The most distinctive feature of this target site is a phenylalanine sitting between prolines at the start of a helix, a greasy, rigid knob with charged lysines and a glutamate close by. The target is a BadM/Rrf2 family transcriptional regulator from an unclassified member of the Bacteroidota, and the binder is a 94-residue helical miniprotein. Every structure and every outcome below is computed; none has been confirmed by experiment.

Target sequence: MLSNACKYAIRAMIYLASRQSEDVKVNIRDISAEVDSPEPFTAKIMQALSKQGFVSSLKGPTGGFYLETKQAETTLLEIVKAIDGTQVLDGCGLGLKTCSDAHPCPIHQEYSHVRQHFNDMLENNTIIGLAQAMHGSNSVLKNILTI

Starting binder sequence: SEEEEEEDLFGLMSEEELKEIYEELKEIYESDDGGDEDKEFLRDLLEEMPLFLDFLEDDDDDDFFDEEEYKRLKKEARERIKEMIEEFMEHVSQ

This is the structural model for those sequences.
């Protein structure tokens, strides 16, 4: 449903938001380690986010990536639209381009309810809200060892 | 020059040559009748490789990383591509 690029972008932004109060620029190594993704792959994602205005960057030895207040208030829906586009949000469950209320695929009505709940979840969650919720929870941004 | 050839052939290849290797591996994958588990592993390698190839084409003069950091990251991307090719070839040769 979400692309890998979108999943890692969201995870990286939540991590940056969790560091926002420290007033620090987070280098690519730290981001990559936290989300458990190779540095060049992570770098490509951060460049895309910056070019679209979702994160800020500063070049140099003390530089890195960070979120401004407005960027931390970004919803998951805004990120998904920017990276994956709107087709994942309003497309047919069986991939029929002519699918509509007038010419529904067999799962159209039930799928639209699932899609609406998914869209609501994306709209109702901000990067900073998720980062704050993580502080008091067992939520994770990377795979962990389970026993 | 031939005296400039190094032990690591992948380090000398252009981005275009690496893309050509990727397309050849893709054709090998599509012609392979291997089991589900082997086919899934090879598919995952082929889905990741273009992301690293795209990074090699990035412009060194943008505002995200300095020249030394770009050099390090591109070297890391080339190394990861080499590992993926080697893993692919090892799996196919079994």
């Amino acid at each position: 449903m979400l692309s890998n690029a979108c999943k890692y972008a969201i995870r990286a932004m939540i991590y940056l938001a969790s560091r926002q109060s420290e007033d620090v620029k987070v280098n690519i190594r730290d981001i990559s380690a936290e989300v458990d993704s190779p540095e060049p792959f992570t770098a490509k994602i951060m460049q895309a986010l910056s070019k679209q205005g979702f994160v800020s960057s500063l070049k140099g030895p003390t530089g890195g990536f960070y979120l401004e207040t407005k960027q931390a208030e970004t919803t998951l829906l805004e990120i998904v639209k920017a990276i994956d586009g709107t087709q994942v949000l309003d497309g047919c469950g069986l991939g029929l381009k002519t699918c509509s209320d007038a010419h529904p695929c067999p799962i159209h009505q039930e799928y639209s309810h699932v899609r609406q709940h998914f869209n609501d979840m994306l709209e109702n969650n901000t990067i900073i809200g998720l980062a704050q919720a993580m502080h008091g929870s067992n939520s994770v941004l990377k795979n962990i060892l389970t026993i | 020059s031939e005296e400039e050839e190094e032990e690591d052939l992948f380090g000398l290849m252009s981005e275009e040559e690496l893309k050509e290797i990727y397309e050849e591996l893709k054709e090998i994958y599509e012609s392979d009748d291997g089991g589900d588990e082997d086919k899934e592993f090879l598919r995952d390698l082929l889905e990741e490789m273009p992301l690293f190839l795209d990074f090699l084409e990035d412009d060194d003069d943008d505002d995200f990383f300095d020249e030394e950091e770009y050099k390090r990251l591109k070297k890391e991307a080339r190394e990861r591509i080499k590992e993926m090719i080697e893993e692919f070839m090892e799996h196919v040769s079994q």

The knob is target F41, with P38 and P40 beside it. Farther along the same helix come A43, K44, Q47, S50 and K51, while I28, R29, K59 and the target's own F65 complete the surface. The starting binder covers it with helix 3 (L51, F52, F55), a loop (D58 to D66) and helix 4 (Y70 to A77). Each candidate below carries one or more substitutions and is compared with the baseline, meaning the best design so far. Try to guess each answer before reading it.

The first candidate combines F55W, D58S, F65Y and L73R. In the starting binder, F55 packs against target P40 and A43, D58 forms a salt bridge with K44 and a hydrogen bond to Q47, F65 sits among I28, A43, Q47 and the target's F65, and L73 rests on E39. How would these four substitutions change the interaction with the target?

Prediction: They would weaken it greatly, and the baseline stays. The model finds no placement it trusts, so there are no new contacts to read. Losing the D58 charge that faces K44 may contribute, but four changes at once hide the culprit.

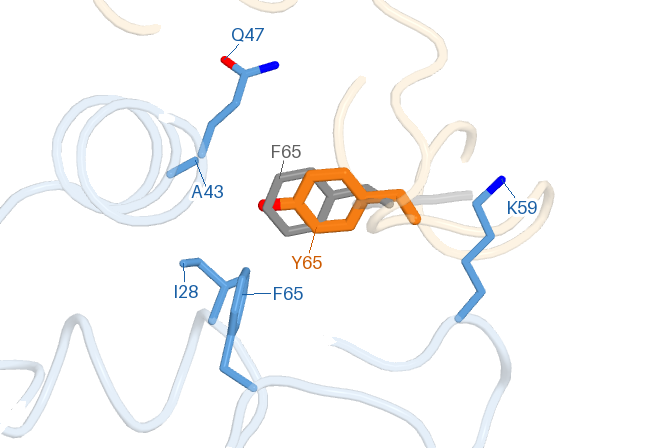
F65Y in the first candidate, with the old side chain in gray, the new one in orange and target residues I28, A43, Q47, K59 and F65 in blue. In every panel, a dashed line is a polar contact in that particular model; the discussion ignores those that don't recur across predictions.

The next candidate changes two neighbors on helix 4, R72E and E76K. Binder R72 makes a salt bridge with target E39 while lying near the like-charged R29; binder E76 packs on P40 but sits close to E39, another like charge. Tell me plainly whether the pair helps or harms the binder's binding.

Prediction: Harms. The candidate ranks below the baseline, which is kept, and its binding pose is no longer reliable. R72E probably hurts by setting one acid against another at E39, though K76 could in principle offset that, and the two effects cannot be separated.

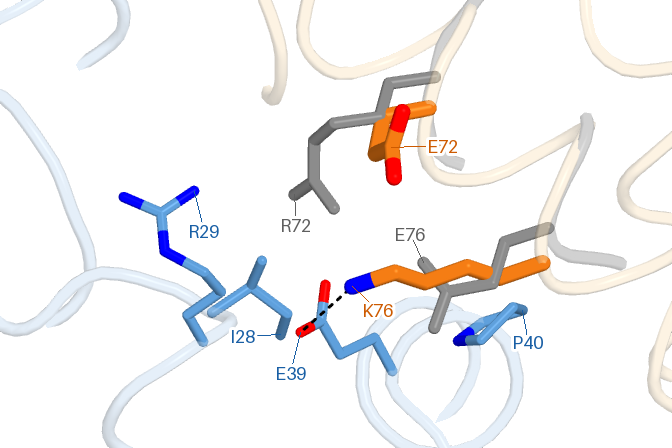
E76K and R72E, with target residues I28, R29, E39 and P40.

Now D54P, F64A, F65Q and L73R go in together. D54, on helix 3, only grazes target K44. In the loop, F64 covers Q47, S50, K51 and the target's F65, and its neighbor F65 fills the space by I28, A43, Q47 and the target's F65. L73 lies on E39. Could this set cost the binder some of its grip on the target?

Prediction: Yes, the grip loosens badly, and the baseline is unchanged. No dependable pose emerges. A likely reason is the loss of two aromatic side chains from the loop, although the proline and the arginine may also do damage.

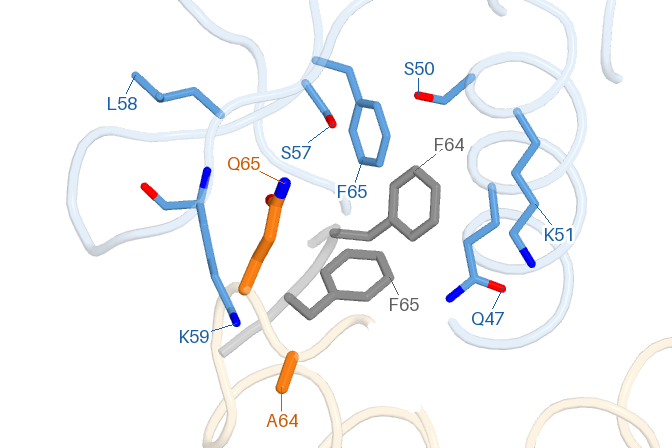
F64A and F65Q, the variant laid onto the earlier design's pose, with target residues Q47, S50, K51, S57, L58, K59 and F65.

Another candidate pairs E48D on helix 3 with R80H on helix 4. Neither original residue holds a steady contact with the target. Summarise the binding consequence of the E48D and R80H variant for the target.

Prediction: Enhanced binding, and this candidate becomes the new baseline. D48 now hydrogen-bonds to target N4 and packs on F41, H80 packs on P38, and the unchanged F55 also reaches K44. The shorter acid seems to suit the spot beside N4, but the pair shares the credit.

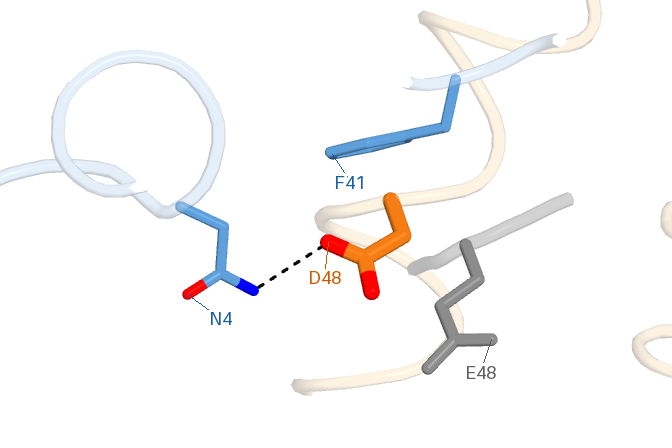
E48D, with target residues N4 and F41.

Next come D66K and L73H. Binder D66, at the end of the loop, makes only marginal contact with target K59, and L73 on helix 4 packs on E39. How would these substitutions change the interaction with the target?

Prediction: They would weaken it severely; the baseline holds. The model offers no trustworthy pose. K66 would bring a positive charge toward the positive K59, which may be part of the trouble, while the share due to L73H stays unknown.

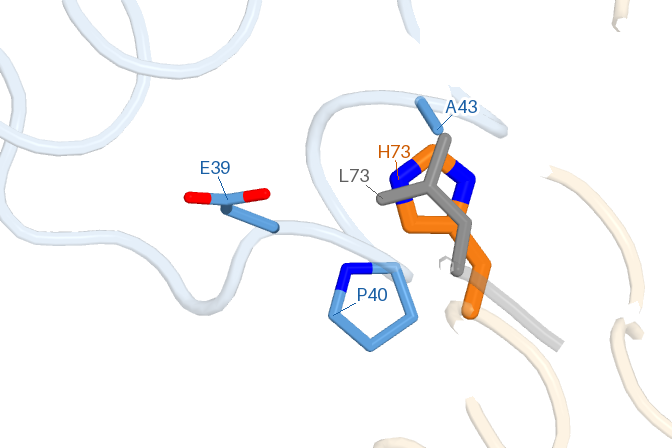
L73H, with target residues E39, P40 and A43.

The following candidate turns two phenylalanines into tyrosines, F52Y and F65Y. Binder F52, on helix 3, packs on target P38, P40 and F41. Binder F65, in the loop, packs on I28, A43, Q47 and the target's F65. Tell me plainly whether this pair helps or harms the binder's binding.

Prediction: Helps, and the baseline moves to this design. Y52 keeps P40 and F41 but gives up P38. Y65 keeps all its packing and adds a hydrogen bond to the backbone of A43. The likely gain is a polar contact made without losing the aromatic ring, though Y52 may matter too.

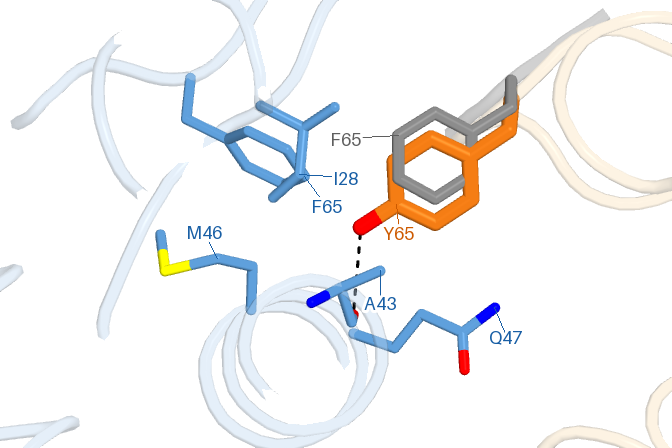
F65Y, with target residues I28, A43, M46, Q47 and F65.

Here L51F, D62N and F64Y arrive together. Binder L51 packs on target F41 and K44. D62 hydrogen-bonds to Q47, and its backbone does the same with K59. F64 packs on Q47, S50, K51, S57 and the target's F65. Could these changes cost the binder some of its grip on the target?

Prediction: No, the grip stays about as before, and without a gain the baseline is retained. F51 reaches A5 as well, but N62 keeps only its backbone bond to K59, and Y64 loses K51 and S57. The hydrogen bonds from D58 and Y70 to Q47 also vanish. Gains and losses may simply cancel.

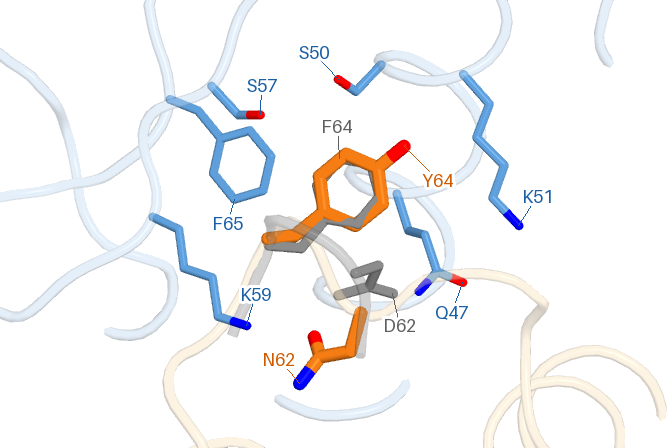
F64Y and D62N, with target residues Q47, S50, K51, S57, K59 and F65.

This candidate carries D44E, F55L, E76Q and E83M. Binder F55 packs on target A43, K44 and Q47; E76 packs on P40 near the like-charged E39; D44 and E83 have no steady contact. Summarise the binding consequence of the four-substitution variant for the target.

Prediction: Enhanced binding, so this becomes the baseline. L55 packs on P40 and K44, Q76 stays on P40, and positions 44 and 83 remain without contacts. Elsewhere D61 forms a salt bridge with K59 and L73 picks up A43. Removing the negative charge near E39 plausibly helps, but no single change can claim the result.

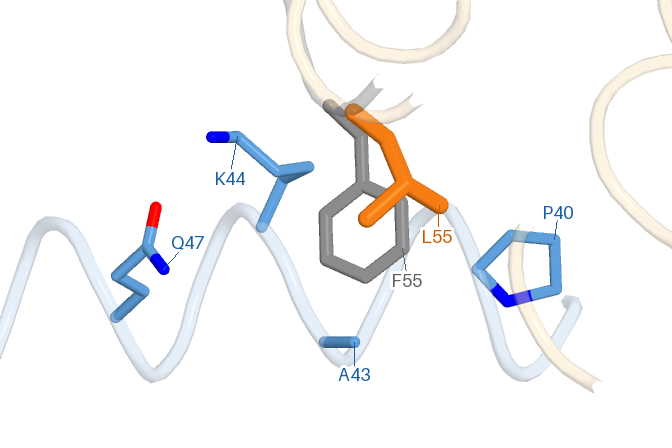
F55L, with target residues P40, A43, K44 and Q47.

L51K and R72D are tried next. Binder L51 packs on target F41 and K44 from helix 3, and R72 on helix 4 holds its salt bridge with E39 despite R29 nearby. How would they change the interaction with the target?

Prediction: They would weaken it by a wide margin, and the baseline stands. The pose cannot be relied on. Both changes put like charges face to face, K51 toward K44 and D72 toward E39, which offers a plausible joint explanation.

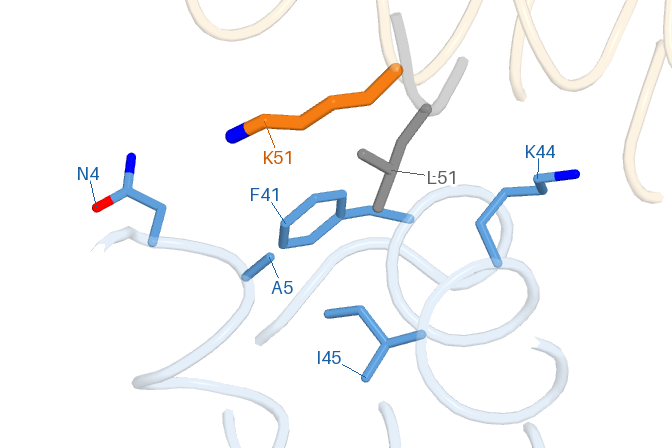
L51K, with target residues N4, A5, F41, K44 and I45.

A further candidate has D48E, Y65I and R72M. Binder D48 bonds to target N4 and packs on N4 and F41. Y65 packs on A43 and the target's F65 and bonds to the A43 backbone. R72 pairs with E39. Tell me plainly whether the trio helps or harms the binder's binding.

Prediction: Harms, and heavily; the baseline is kept. E48 only brushes F41, I65 touches I28 alone, and M72 finds no steady partner. Three polar links disappear together, probably the main cost, though their individual weights are unknown.

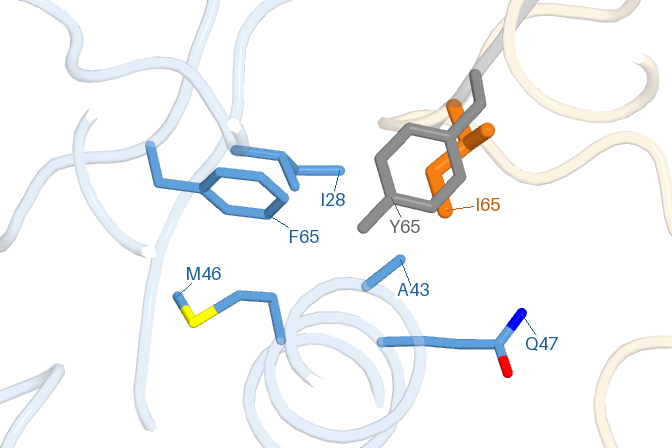
Y65I, with target residues I28, A43, M46, Q47 and F65.

Next, E44R, L55I and F64L. Binder E44 has no steady contact, L55 packs on target P40 and K44, and F64 covers Q47, S50, K51, S57 and the target's F65. Could this combination cost the binder some of its grip on the target?

Prediction: Yes, the grip loosens sharply, and the baseline does not change. I55 holds K44 but not P40; L64 drops K51 and S57. D63 gains a salt bridge with K59 as D61 loses its own. The smaller, non-aromatic side chain at 64 may cover the surface less well.

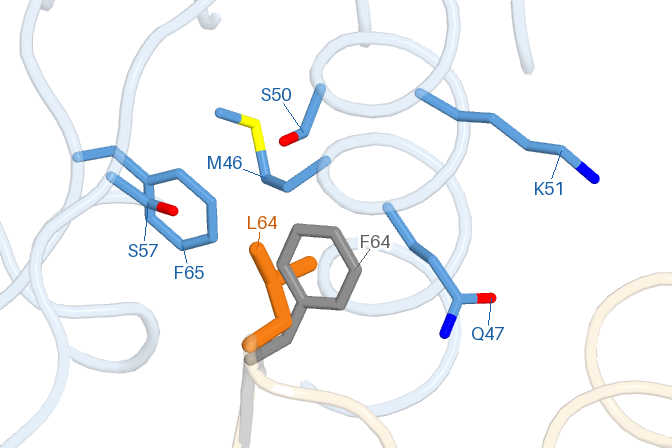
F64L, with target residues M46, Q47, S50, K51, S57 and F65.

Y52Q and D66E form the next pair. Binder Y52 packs on target P40 and F41, while D66 comes only marginally near K59. Summarise the binding consequence of the Y52Q and D66E variant for the target.

Prediction: Greatly reduced binding; the baseline remains. Q52 still packs on P40 and F41, and E66 stays marginal near K59 and G60. D48 loses its packing on N4 and F41. Replacing an aromatic ring with a polar chain beside the knob is a likely cost, but the listed contacts do not fully explain so large a drop.

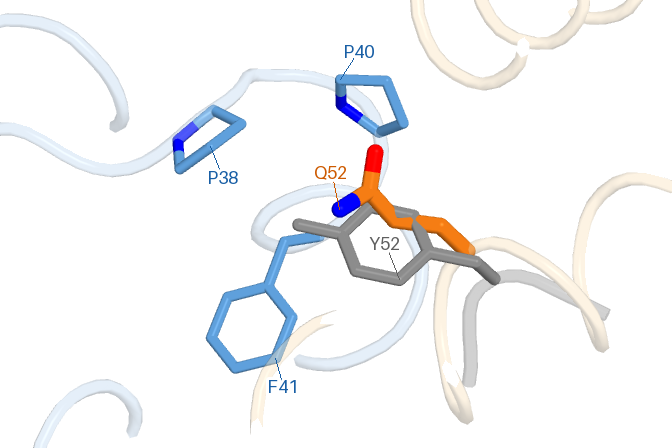
Y52Q, with target residues P38, P40 and F41.

Now D48S, D58F and D63N. Binder D48 bonds to target N4 and packs on N4 and F41, D58 makes a salt bridge with K44, and D63 comes only marginally close to K59. How would the three substitutions change the interaction with the target?

Prediction: They would weaken it considerably, and the baseline stays in place. S48 has no steady contact. F58 packs on K44 and Q47 but cannot form a salt bridge, and the D61 bridge to K59 also goes. N63 does gain a backbone hydrogen bond to K59. Lost negative charge near the lysines is a reasonable suspect.

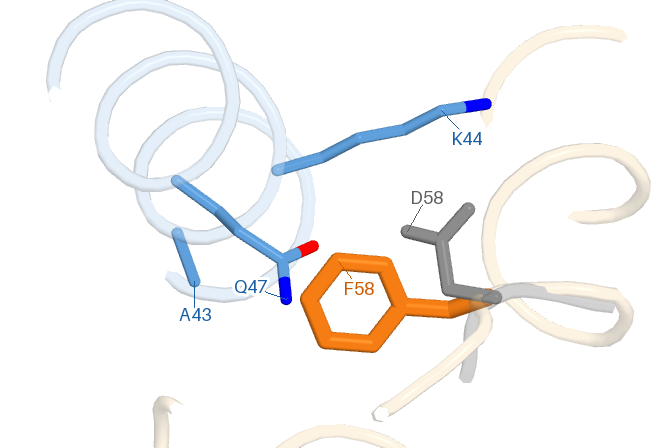
D58F, the old binder laid onto the new pose, with target residues A43, K44 and Q47.

L51S and L73M follow. Binder L51 packs on target F41 and K44, and L73 on helix 4 packs on E39 and A43. Tell me plainly whether this pair helps or harms the binder's binding.

Prediction: Harms, by a large amount, leaving the baseline as it is. No pose can be trusted. Serine is small and polar, a poor substitute for leucine against F41, which may explain much of it; methionine's part is unclear.

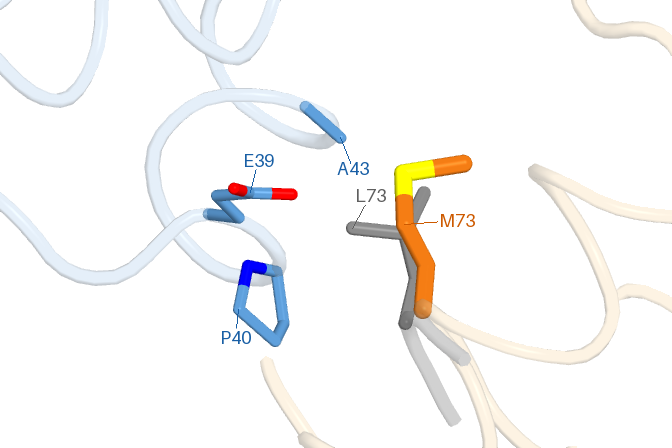
L73M, with target residues E39, P40 and A43.

The next candidate joins D33K, D58E and F64Y. Binder D33 lies in a loop without steady target contact, D58 bridges to target K44, and F64 packs on Q47, S50, K51, S57 and the target's F65. Could they cost the binder some of its grip on the target?

Prediction: Yes, the grip loosens, and the baseline survives. Yet E58 keeps the salt bridge and adds a hydrogen bond to Q47, while Y64 keeps Q47, S50 and S57 but not K51 or the target's F65. These contacts do not clearly account for the decline.

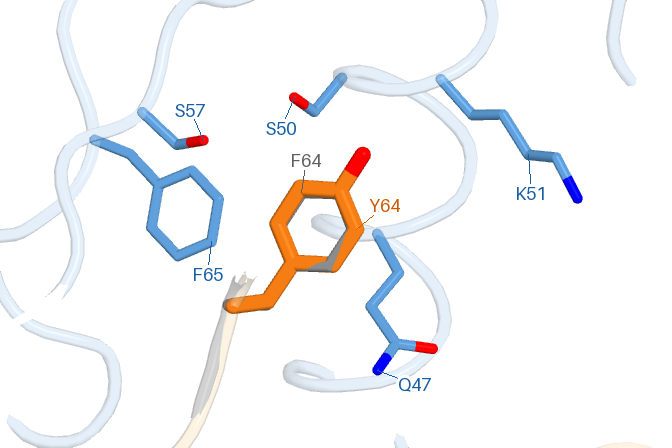
F64Y, with target residues Q47, S50, K51, S57 and F65.

Here L51F and F64Y return, now with M89V. Binder L51 packs on target F41 and K44; F64 packs on Q47, S50, K51, S57 and the target's F65; M89, on helix 4, has no steady contact. Summarise the binding consequence of the L51F, F64Y and M89V variant for the target.

Prediction: Enhanced binding, and the design becomes the baseline. F51 adds A5 to F41 and K44, and Y64 loses only the target's F65. V89 still touches nothing steadily. The larger aromatic surface at 51 is a plausible aid, but the gain belongs to the set.

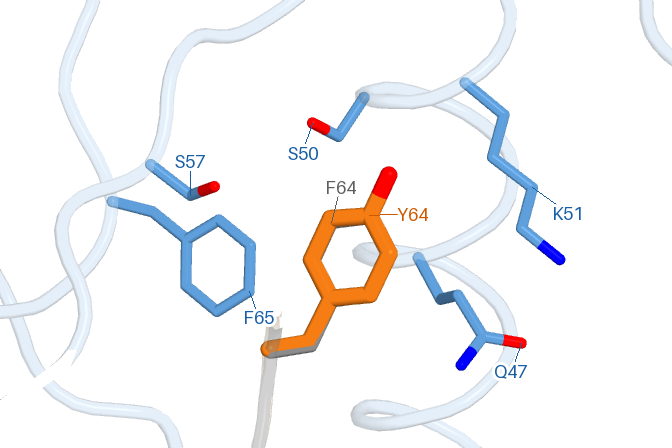
F64Y, with target residues Q47, S50, K51, S57 and F65.

Four polar-site changes come next: D48N, D63E, Y65H and Y70F. Binder D48 bonds to target N4 and packs on N4 and F41, D63 is marginal near S57 and K59, Y65 packs on I28, A43 and the target's F65 and bonds to the A43 backbone, and Y70 bonds to Q47. How would they change the interaction with the target?

Prediction: They would weaken it strongly; the baseline is untouched. The binder shifts on the surface. N48 keeps its bond to N4, and E63 gains S50 and Q47, but H65 moves to G60 and G63, F70 loses Q47, and Y64 lets go of Q47 and S50. New bonds apparently fail to repay the disrupted packing.

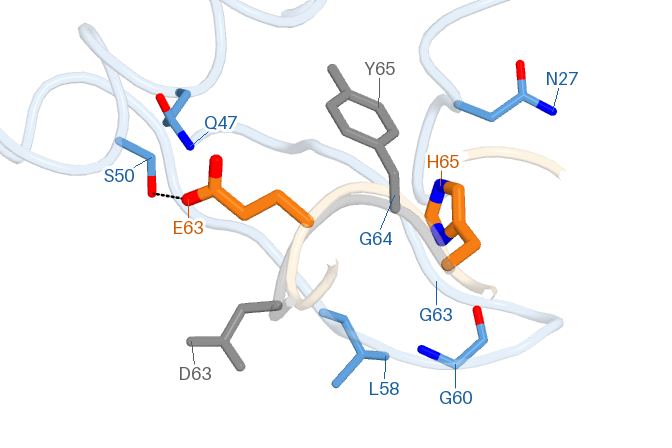
Y65H and D63E, the old binder laid onto the new pose, with target residues N27, Q47, S50, L58, G60, G63 and G64.

The last candidate holds L18F, D62N and E90V. Binder L18 and E90 lack steady target contacts, while D62 hydrogen-bonds to target Q47 and, through its backbone, to K59. Tell me plainly whether this trio helps or harms the binder's binding.

Prediction: Harms, and the baseline is final. N62 keeps the backbone bond to K59 but loses the one to Q47, and D61 loses its salt bridge with K59. E44 gains a bond to N4. Less negative charge near K59 may be a factor; the effects of F18 and V90 cannot be read from contacts.

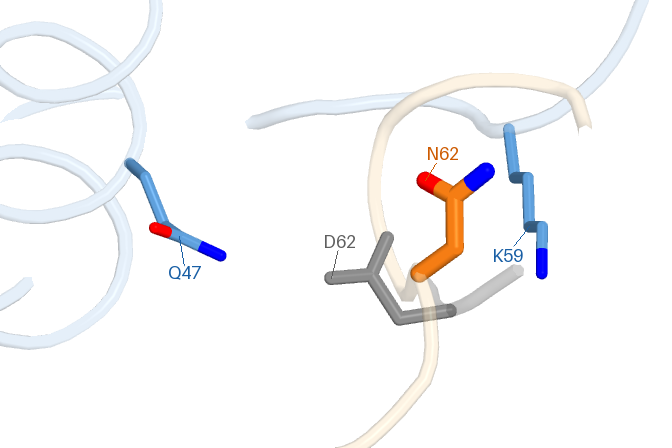
D62N, with target residues Q47 and K59.

The overall best is therefore the L51F, F64Y and M89V candidate, which also carries every earlier accepted substitution. It is predicted to be far better than the starting binder.

Final binder sequence: SEEEEEEDLFGLMSEEELKEIYEELKEIYESDDGGDEDKEFLRELLEDMPFYLDLLEDDDDDDYYDEEEYKRLKKQAREHIKMMIEEFVEHVSQ

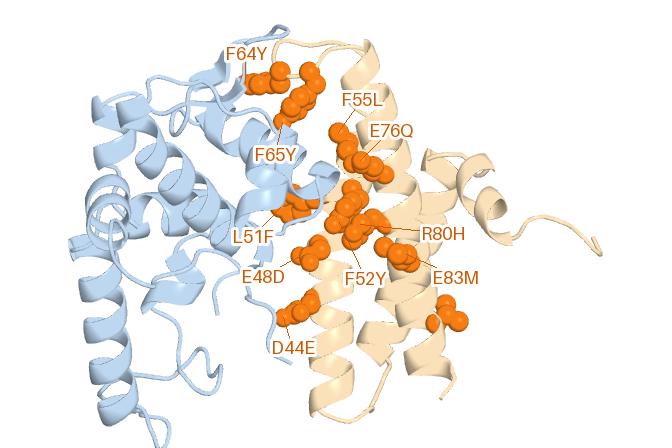
The whole final complex, with the target in pale blue, the binder in pale orange and the side chains that differ from the start as orange spheres.

What does this target want from a binder? Around F41 and its prolines, the predictions favor broad hydrophobic or aromatic side chains on helix 3: F51, Y52 and L55. Lysine or serine at 51 and glutamine at 52 appear only in candidates that fall far behind. Position 48 favors a short acid, since D48 reaches N4, and glutamate, serine and asparagine there all sit in losing sets.

In the loop, Y65 combines packing with a bond to the A43 backbone; glutamine, isoleucine and histidine accompany large losses. An aromatic residue at 64 looks safer than alanine or leucine, but F64Y appears in better, equal and worse candidates, so its own value is unsettled. The lysines call for acids: D58 opposite K44, and D61 and D62 near K59. D62N never accompanies a gain.

On helix 4, R72 is worth keeping for E39, and every replacement tried there comes with a loss. L73 likewise has no successful substitute among arginine, histidine and methionine. Neutral Q76 beside P40 avoids the like charge near E39. What the predictions advise against is a positive charge facing K44 or K59, an acid facing E39, and small or polar side chains where the knob needs cover. Because every candidate changes several residues at once, these are leanings, not isolated effects.